Designing a minibinder against bacterial glutaredoxin

The binder covers a patch of bacterial glutaredoxin where two tyrosines flank a cysteine and a proline. Nearby lie loops bearing threonines and a lysine, and a helix offering an arginine beside hydrophobic side chains.

Target sequence: MKEVLVYTTNYCPYCVKAKELLKMKNINFKEIDLTGDDHARIELVTKAKGRKTVPQIFIGDYHVGGCDDLHTLNDQGKLEDLLK

Starting binder, 88 residues: SVERLREVLDELLRAIREELGLSEEEIAEILGMSVEDFREFVGGEDEKSIEPAFYHIYQEIPFQVPLSGEQRERLERLRERIDRLVNQ

Co-folded model of the target and the binder:
């Protein structure tokens, strides 16, 4: 099973939604809280292909994207394949 | 009170629109939200809706939009006000 990383900040509504989807699917994940850490936020932008928003979700080396991207993969039935 | 919390969030949104020249659509885009989700996010009437909306917007807009010192001070005063209300 590949590691799932979720980059978040406090009070982020889409971060809450993304984590709730993962919990509902019984998918373990590591949360990386970037609240107040602008340096880490800038480093994340590079990893996230220029995207400045949170959440950003990675499955192993694969950049899923944000909350909408995660939900799209789940709706398409593709999320479990990425975990393999 | 909830009314005072609502007033502070409304003032933050007004400040962003008027001082930074950002439309509702531009604010939503910066936050990575549809306009519809943004309206729902900022339109709550209870503390548990208002508080996250304020702090998320306060945190995210300056990360993406350069602020003058005066604009930063205005937002900081609003943050100080809501902090006092939340910590009562």
């Amino acid at each position: 099973m590949k590691e799932v990383l979720v980059y978040t900040t406090n009070y982020c509504p889409y971060c809450v939604k993304a984590k709730e989807l993962l919990k509902m699917k019984n998918i373990n994940f590591k949360e990386i809280d970037l609240t107040g850490d602008d340096h880490a936020r800038i480093e994340l932008v590079t990893k996230a292909k220029g995207r400045k928003t949170v959440p950003q979700i990675f499955i192993g080396d694969y950049h899923v994207g944000g909350c909408d991207d995660l939900h799209t993969l789940n709706d398409q039935g593709k999320l479990e394949d990425l975990l393999k | 009170s909830v009314e005072r919390l609502r007033e502070v969030l409304d003032e933050l949104l007004r400040a962003i629109r008027e001082e930074l020249g950002l439309s509702e659509e531009e604010i939503a885009e910066i936050l990575g939200m549809s306009v519809e989700d943004f309206r729902e996010f900022v339109g709550g009437e209870d503390e548990k809706s208002i508080e996250p909306a304020f702090y998320h917007i306060y945190q995210e807009i300056p990360f993406q939009v350069p602020l003058s010192g005066e604009q930063r001070e205005r937002l900081e005063r609003l943050r100080e006000r809501i902090d006092r209300l939340v910590n009562q």

All structures and binding outcomes here are predictions from a modelled interface, not measurements.

At the start, the binder's Met33 and Asp37 meet target Tyr14, and its Phe41 rests on target Pro13. Binder helix 4 supplies the rest, reaching from target Tyr11 to target Arg41 and Lys52. Each mutant is made from, and compared with, the best design so far, called the parent sequence. Swaps, numbered helices and residues belong to the binder unless marked as the target's.

1. What happens with I30N, G32Y, F41Y and Y55I together? Result: The mutant is predicted to bind far more weakly and is dropped. Ile30 in helix 2 and loop residue Gly32 only graze the parent's target, while Phe41 and Tyr55 lie against target Pro13 and Tyr11. No reliable binding arrangement emerges, so the blame cannot be divided.

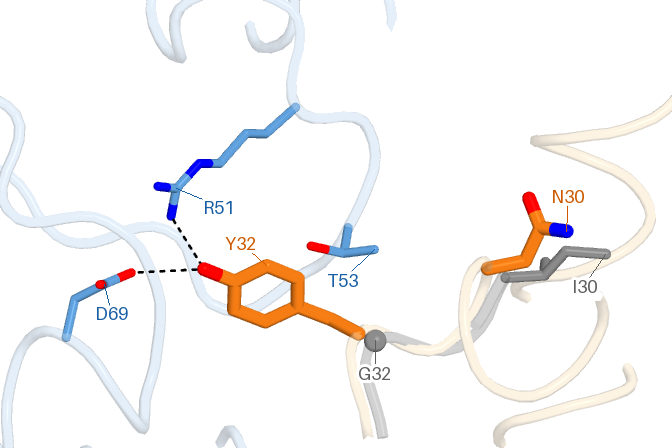
G32Y and I30N are shown with target Arg51, Thr53 and Asp69, with old side chains gray, new ones orange and target residues blue. Each close-up shows one of several predicted models, with close polar atoms joined by dashes; the discussion ignores those that don't recur across predictions.

2. How about Y55R and H56F in helix 4, with Q71A in helix 5? Result: Predicted binding is about the same, and the parent sequence stays. Arg55 still leans on target Tyr11, and Phe56 covers target Tyr11, Cys12 and Pro13 as histidine does. Position 71 makes no lasting contact. Elsewhere, Met33, Pro52 and Gln59 lose some packing.

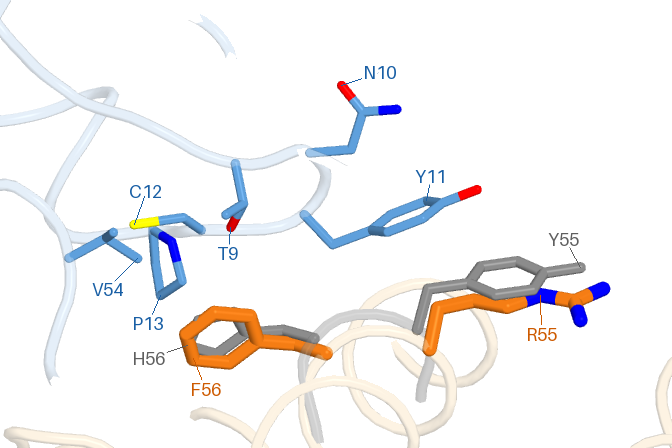
H56F and Y55R appear with target Tyr11, Cys12 and Pro13.

3. What do G32N, F41M and F63Q do? Result: This mutant is predicted to bind much more weakly, and its placement is uncertain. It gives up the helix 3 ring on target Pro13 and the helix 4 ring on target Arg41 and Ile42. Flexible replacements may cover those surfaces poorly, and none is kept.

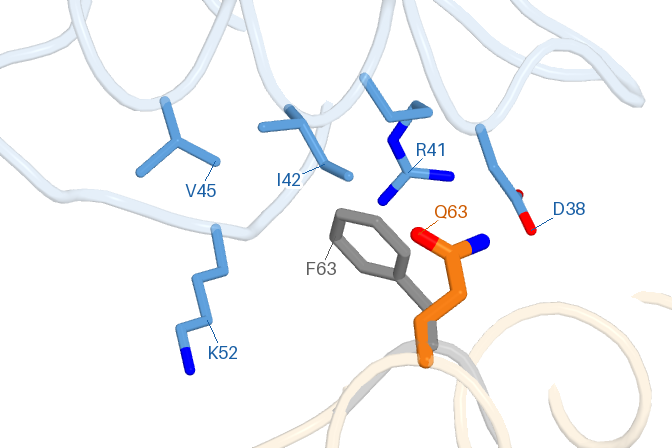
F63Q is overlaid on the parent's pose beside target Arg41 and Ile42.

4. Suppose the swaps are F41I, P52A, Y55R and I82F? Result: They are rejected, as the design is predicted to bind far more weakly, with no convincing complex. Since mutant 2 tolerates Arg55, suspicion falls on smaller side chains facing target Pro13 and Tyr11, or on extra bulk at position 82, off the interface in helix 5.

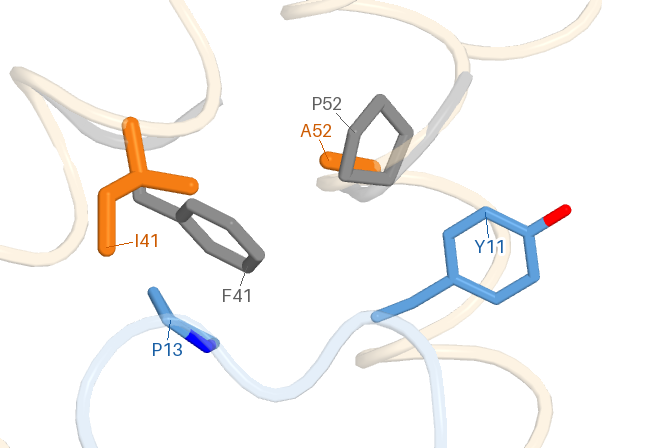
F41I and P52A are overlaid on the parent's pose with target Tyr11 and Pro13.

5. What if helix 4 takes E51M, H56I, Q59L and F63L? Result: It yields a binder predicted to bind much more weakly, which is set aside. In the parent sequence, Glu51 and Gln59 hydrogen-bond to target Tyr11 and Thr9. Hydrophobic replacements probably forfeit those bonds, and two rings also go, but the model is too uncertain to show new contacts.

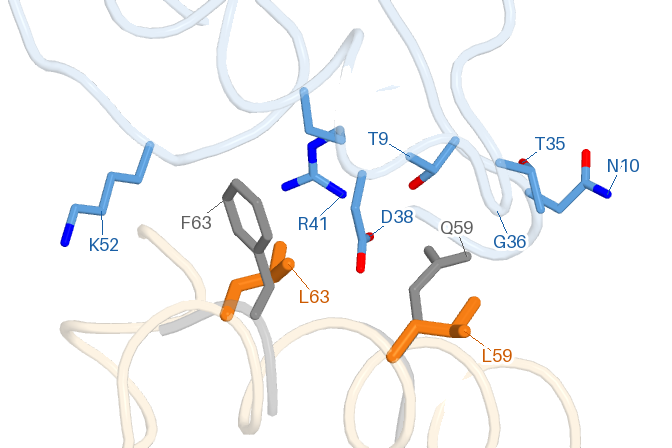
F63L and Q59L are overlaid on the parent's pose near target Thr9 and Arg41.

6. Where do G32Y, D37W, F41I and P52M lead? Result: To a mutant predicted to bind far more weakly, so the parent sequence stands. No dependable pose forms. In helix 3, tryptophan replaces the carboxylate that hydrogen-bonds to target Tyr14, and the ring on target Pro13 disappears. Either could matter.

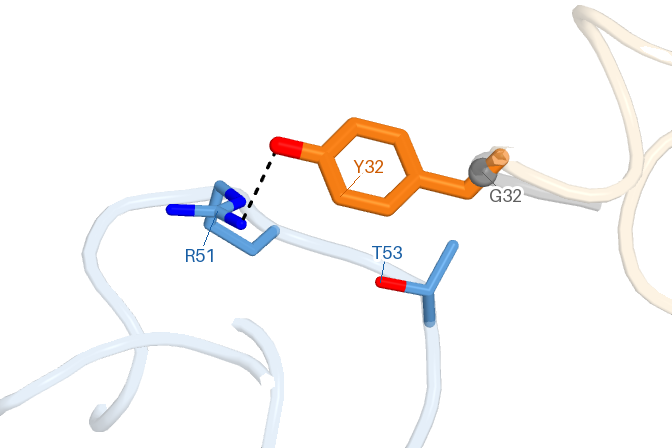
G32Y is drawn with target Arg51 and Thr53.

7. What about P52N, Y55R, H56F and D83E? Result: The mutant is predicted to bind more tightly and becomes the parent sequence. In helix 4, Asn52 keeps proline's packing on target Tyr11 and adds a hydrogen bond to that residue's backbone. Arg55 and Phe56 keep their predecessors' partners, and Glu83 in helix 5 has none. Met33 gains target Pro13, while Gln59 trades packing on target Thr9 for a bond to the target's Asn10 backbone. Because Y55R and H56F bring no gain in mutant 2, Asn52 is the likeliest contributor, though it is not tested alone.

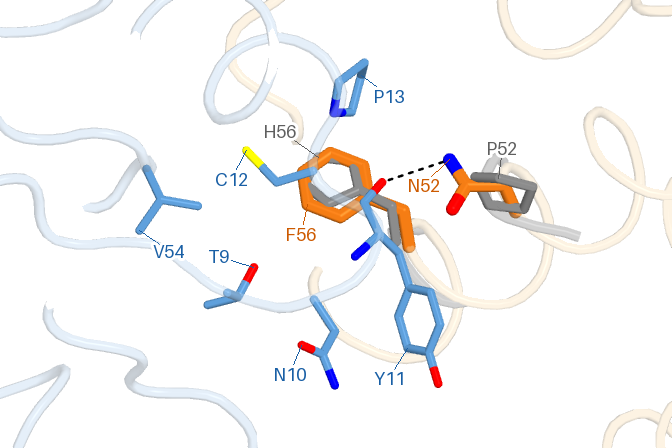
H56F and P52N are shown with target Asn10, Tyr11, Cys12 and Pro13.

8. How do E29K, F56V and Q64K fare? Result: Predicted to bind far more weakly, this mutant has no clear docking position and is discarded. Glu29 in helix 2 only brushes target Thr53. Valine may be too short to replace the ring over target Tyr11, Cys12 and Pro13, and Lys64 may repel target Lys52.

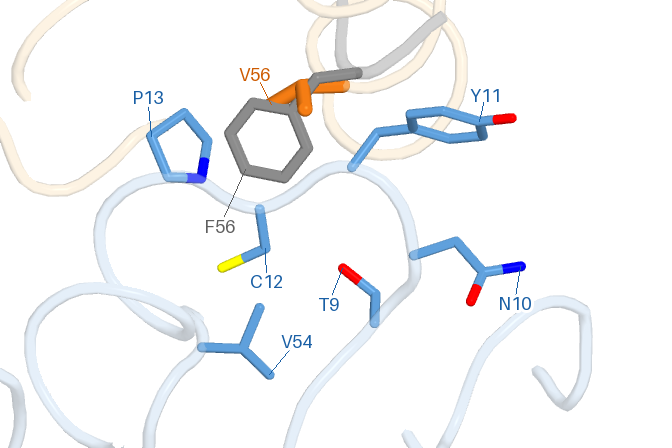
F56V appears with target Tyr11, Cys12, Pro13 and Val54.

9. What follows from F56Y, Q59N and F63G, all in helix 4? Result: The design is predicted to bind much more weakly and goes no further. Its pose is unresolved. Shorter Asn59 may miss target Thr9 and Asn10, while glycine removes the ring on target Arg41 and Lys52 and could loosen the helix.

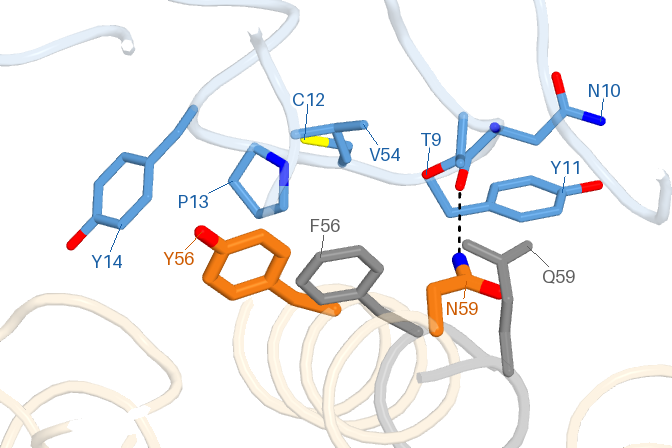
F56Y and Q59N are drawn with target Thr9, Asn10, Tyr11 and Pro13.

10. And M33L, D37L, E60Q and F63H? Result: With these swaps the binder is predicted to bind far more weakly, so none carries forward. The complex is unreliable, but chemistry suggests two costs: Leu37 cannot make aspartate's hydrogen bond to target Tyr14, and neutral Gln60 cannot keep the salt bridge from helix 4 to target Arg41.

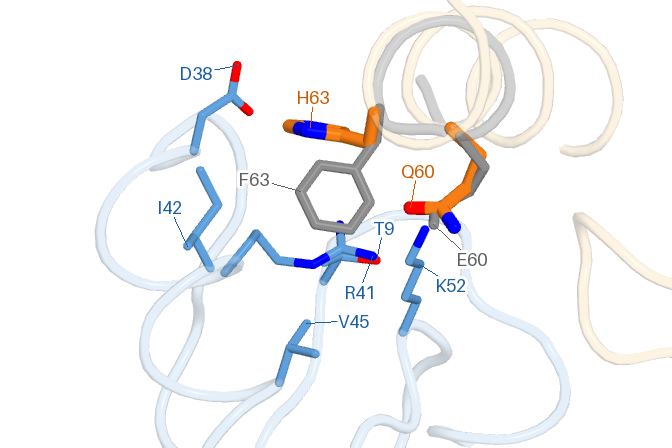
F63H and E60Q are overlaid on the parent's pose near target Arg41 and Lys52.

11. What is the effect of E29N, F41W and Q64Y? Result: This mutant is predicted to bind much more weakly and is dropped. Asn29 still skims target Thr53, and Trp41 stays on target Pro13. Tyr64 even adds hydrogen bonds to the backbone of target Lys52 and Thr53, and Asp37 gains packing on target Tyr14. However, Asn52 loses both its bond and its packing with target Tyr11, which may outweigh the gains.

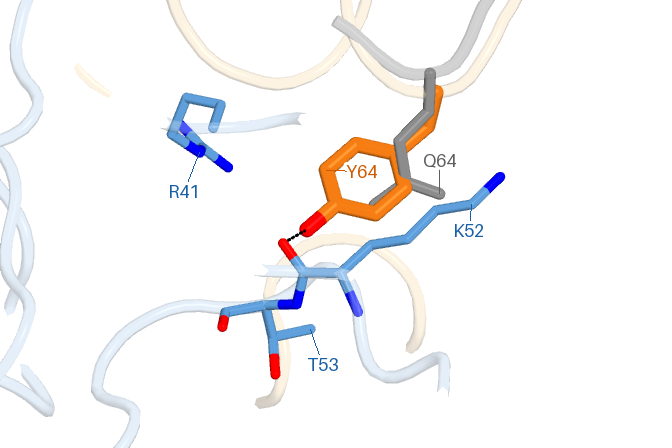
Q64Y is shown with target Arg41, Lys52 and Thr53.

12. How does the binder respond to M33F, F41L, R55W and F63E? Result: It is predicted to bind far more weakly, and the parent sequence remains. Packing partners of target Tyr11, Pro13 and Tyr14 change at once, and a charge replaces the ring against target Arg41. Without a trustworthy pose, the cause stays open.

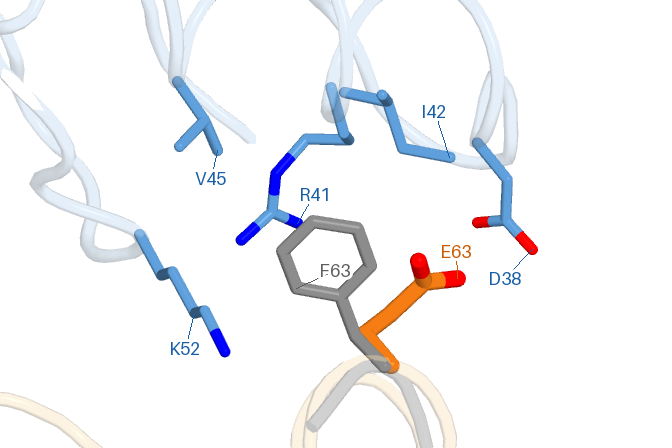
F63E is overlaid on the parent's pose beside target Asp38, Arg41 and Lys52.

13. What if N52R accompanies the reversions R55Y, F56H and E83D? Result: The mutant is predicted to bind more weakly and is not kept. Arg52 touches target Tyr11 but lacks asparagine's backbone bond, which fits a useful role for Asn52. Positions 55 and 56 keep their partners, Gln59 regains packing on target Thr9, and Met33 leaves target Pro13.

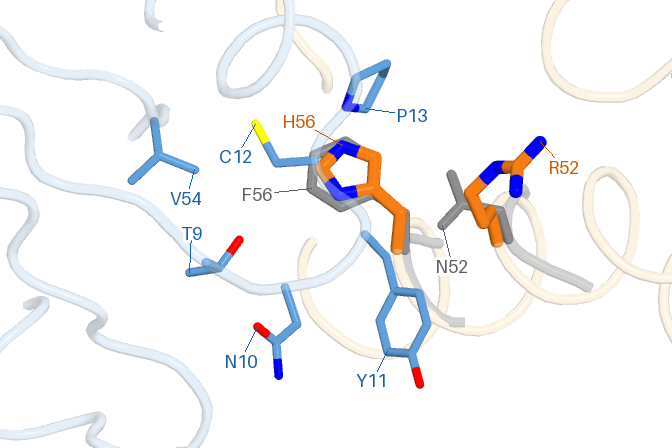
F56H and N52R appear with target Tyr11, Cys12 and Pro13.

14. What comes of R39K in helix 3, with Y58L and P62N in helix 4? Result: A new parent sequence, predicted to bind more tightly. None of these positions steadily touches the target, before or after. Yet Phe56 gains target Val54 and Phe63 gains target Ile42, while Gln59 loses its bond to target Asn10. Removing a proline may let helix 4 sit better, although no swap is isolated.

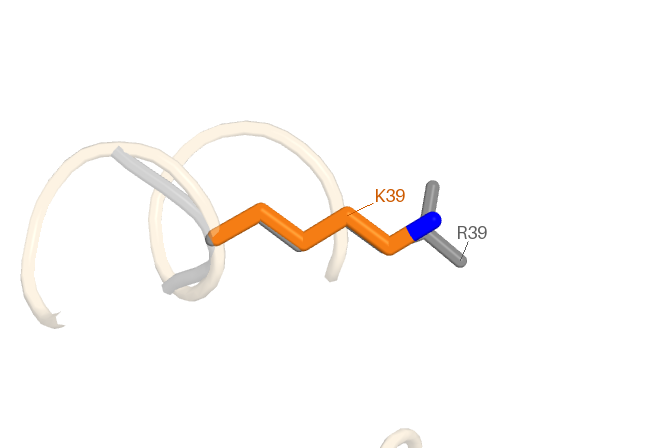
R39K is shown, with no target residue close enough to draw.

15. How about L31F, N52G, Q59E and F63Y? Result: Together they give a rejected mutant, predicted to bind far more weakly and lacking a settled pose. Leu31 in helix 2 hardly reaches target Thr53. Glycine removes the side chain bonded to target Tyr11, Glu59 brings charge to target Thr9, and a hydroxyl at 63 may suit target Ile42 and Val45 poorly.

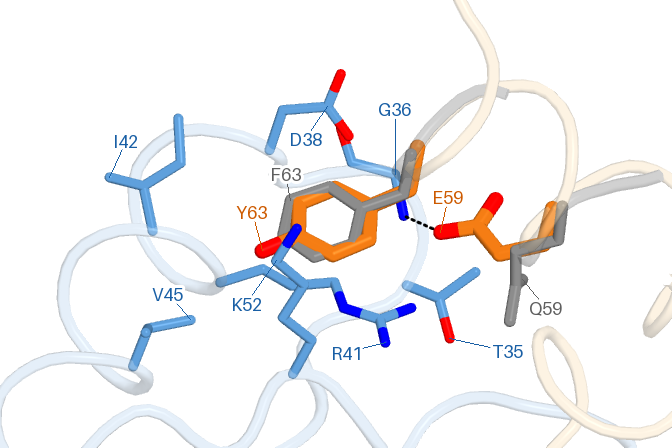
F63Y and Q59E are drawn with target Asp38, Arg41, Ile42 and Val45.

16. What do N52F, R55V and E60Y bring to helix 4? Result: The parent sequence holds, since the mutant is predicted to bind much more weakly. New contacts cannot be read reliably. The aromatic replacements offer neither asparagine's bond to target Tyr11 nor glutamate's charge for target Arg41, both plausible costs.

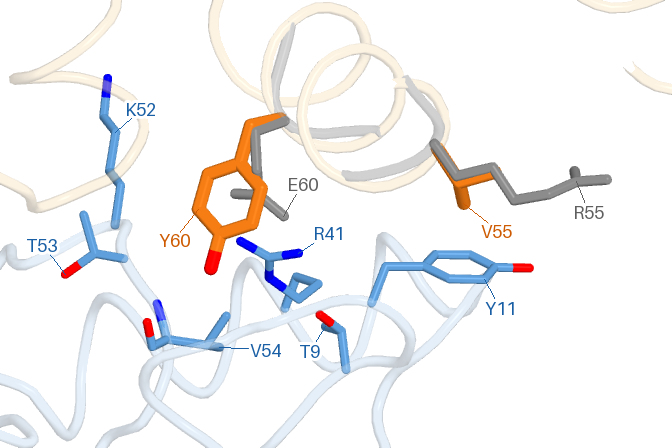
E60Y and R55V are overlaid on the parent's pose with target Tyr11 and Arg41.

17. What happens with L31I, F56W, E60M and F63H? Result: This mutant is predicted to bind far more weakly and is discarded. Its position on the target is doubtful. Tryptophan may crowd the space by target Pro13 and Val54, methionine cannot form the salt bridge to target Arg41, and histidine is a more polar partner for target Ile42 and Val45.

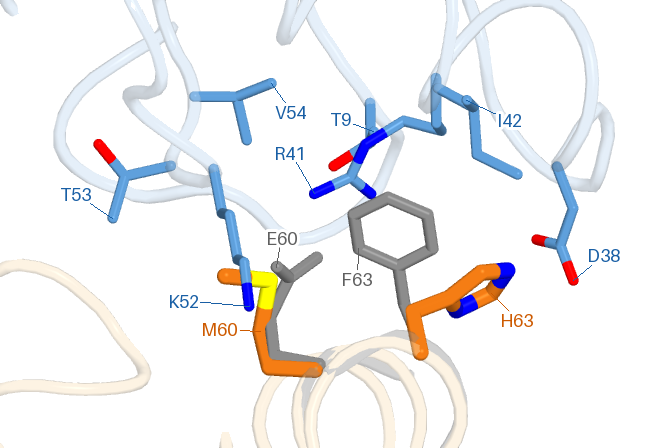
F63H and E60M are overlaid on the parent's pose near target Arg41, Ile42 and Lys52.

The best design is mutant 14, which carries R39K, P52N, Y55R, H56F, Y58L, P62N and D83E. Its interface is modelled with confidence, and it is predicted to bind far more tightly than the start.

Final sequence: SVERLREVLDELLRAIREELGLSEEEIAEILGMSVEDFKEFVGGEDEKSIENAFRFILQEINFQVPLSGEQRERLERLRERIERLVNQ

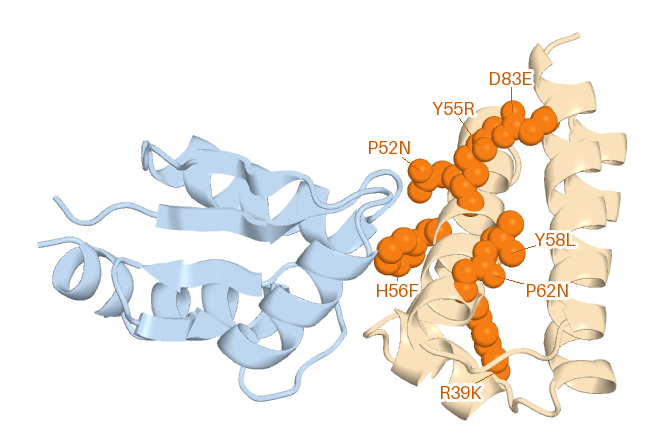
The whole final complex shows the target in pale blue and the binder in pale orange, with side chains that differ from the start as orange spheres.

So what does this target want? Around target Tyr11, the predictions favor a small amide at binder position 52 that bonds to the backbone, a long side chain such as Arg55 alongside, and a ring such as Phe56 spanning target Tyr11, Cys12, Pro13 and Val54. Hydrophobic Met33 and Phe41 cover target Pro13, while polar Asp37 and Gln59 hydrogen-bond to target Tyr14 and Thr9. Farther along, acidic Glu60 pairs with target Arg41, nonpolar Phe63 lies on target Arg41, Ile42 and Val45, and neutral Gln64 meets target Lys52.

The predictions also favor Lys39, Leu58 and Asn62 as a set, apparently through an indirect effect. They argue against giving up Asn52 or replacing Phe41, Glu60 or Phe63. Every mutant altering one of those last three is predicted to bind far more weakly, though each carries other swaps too.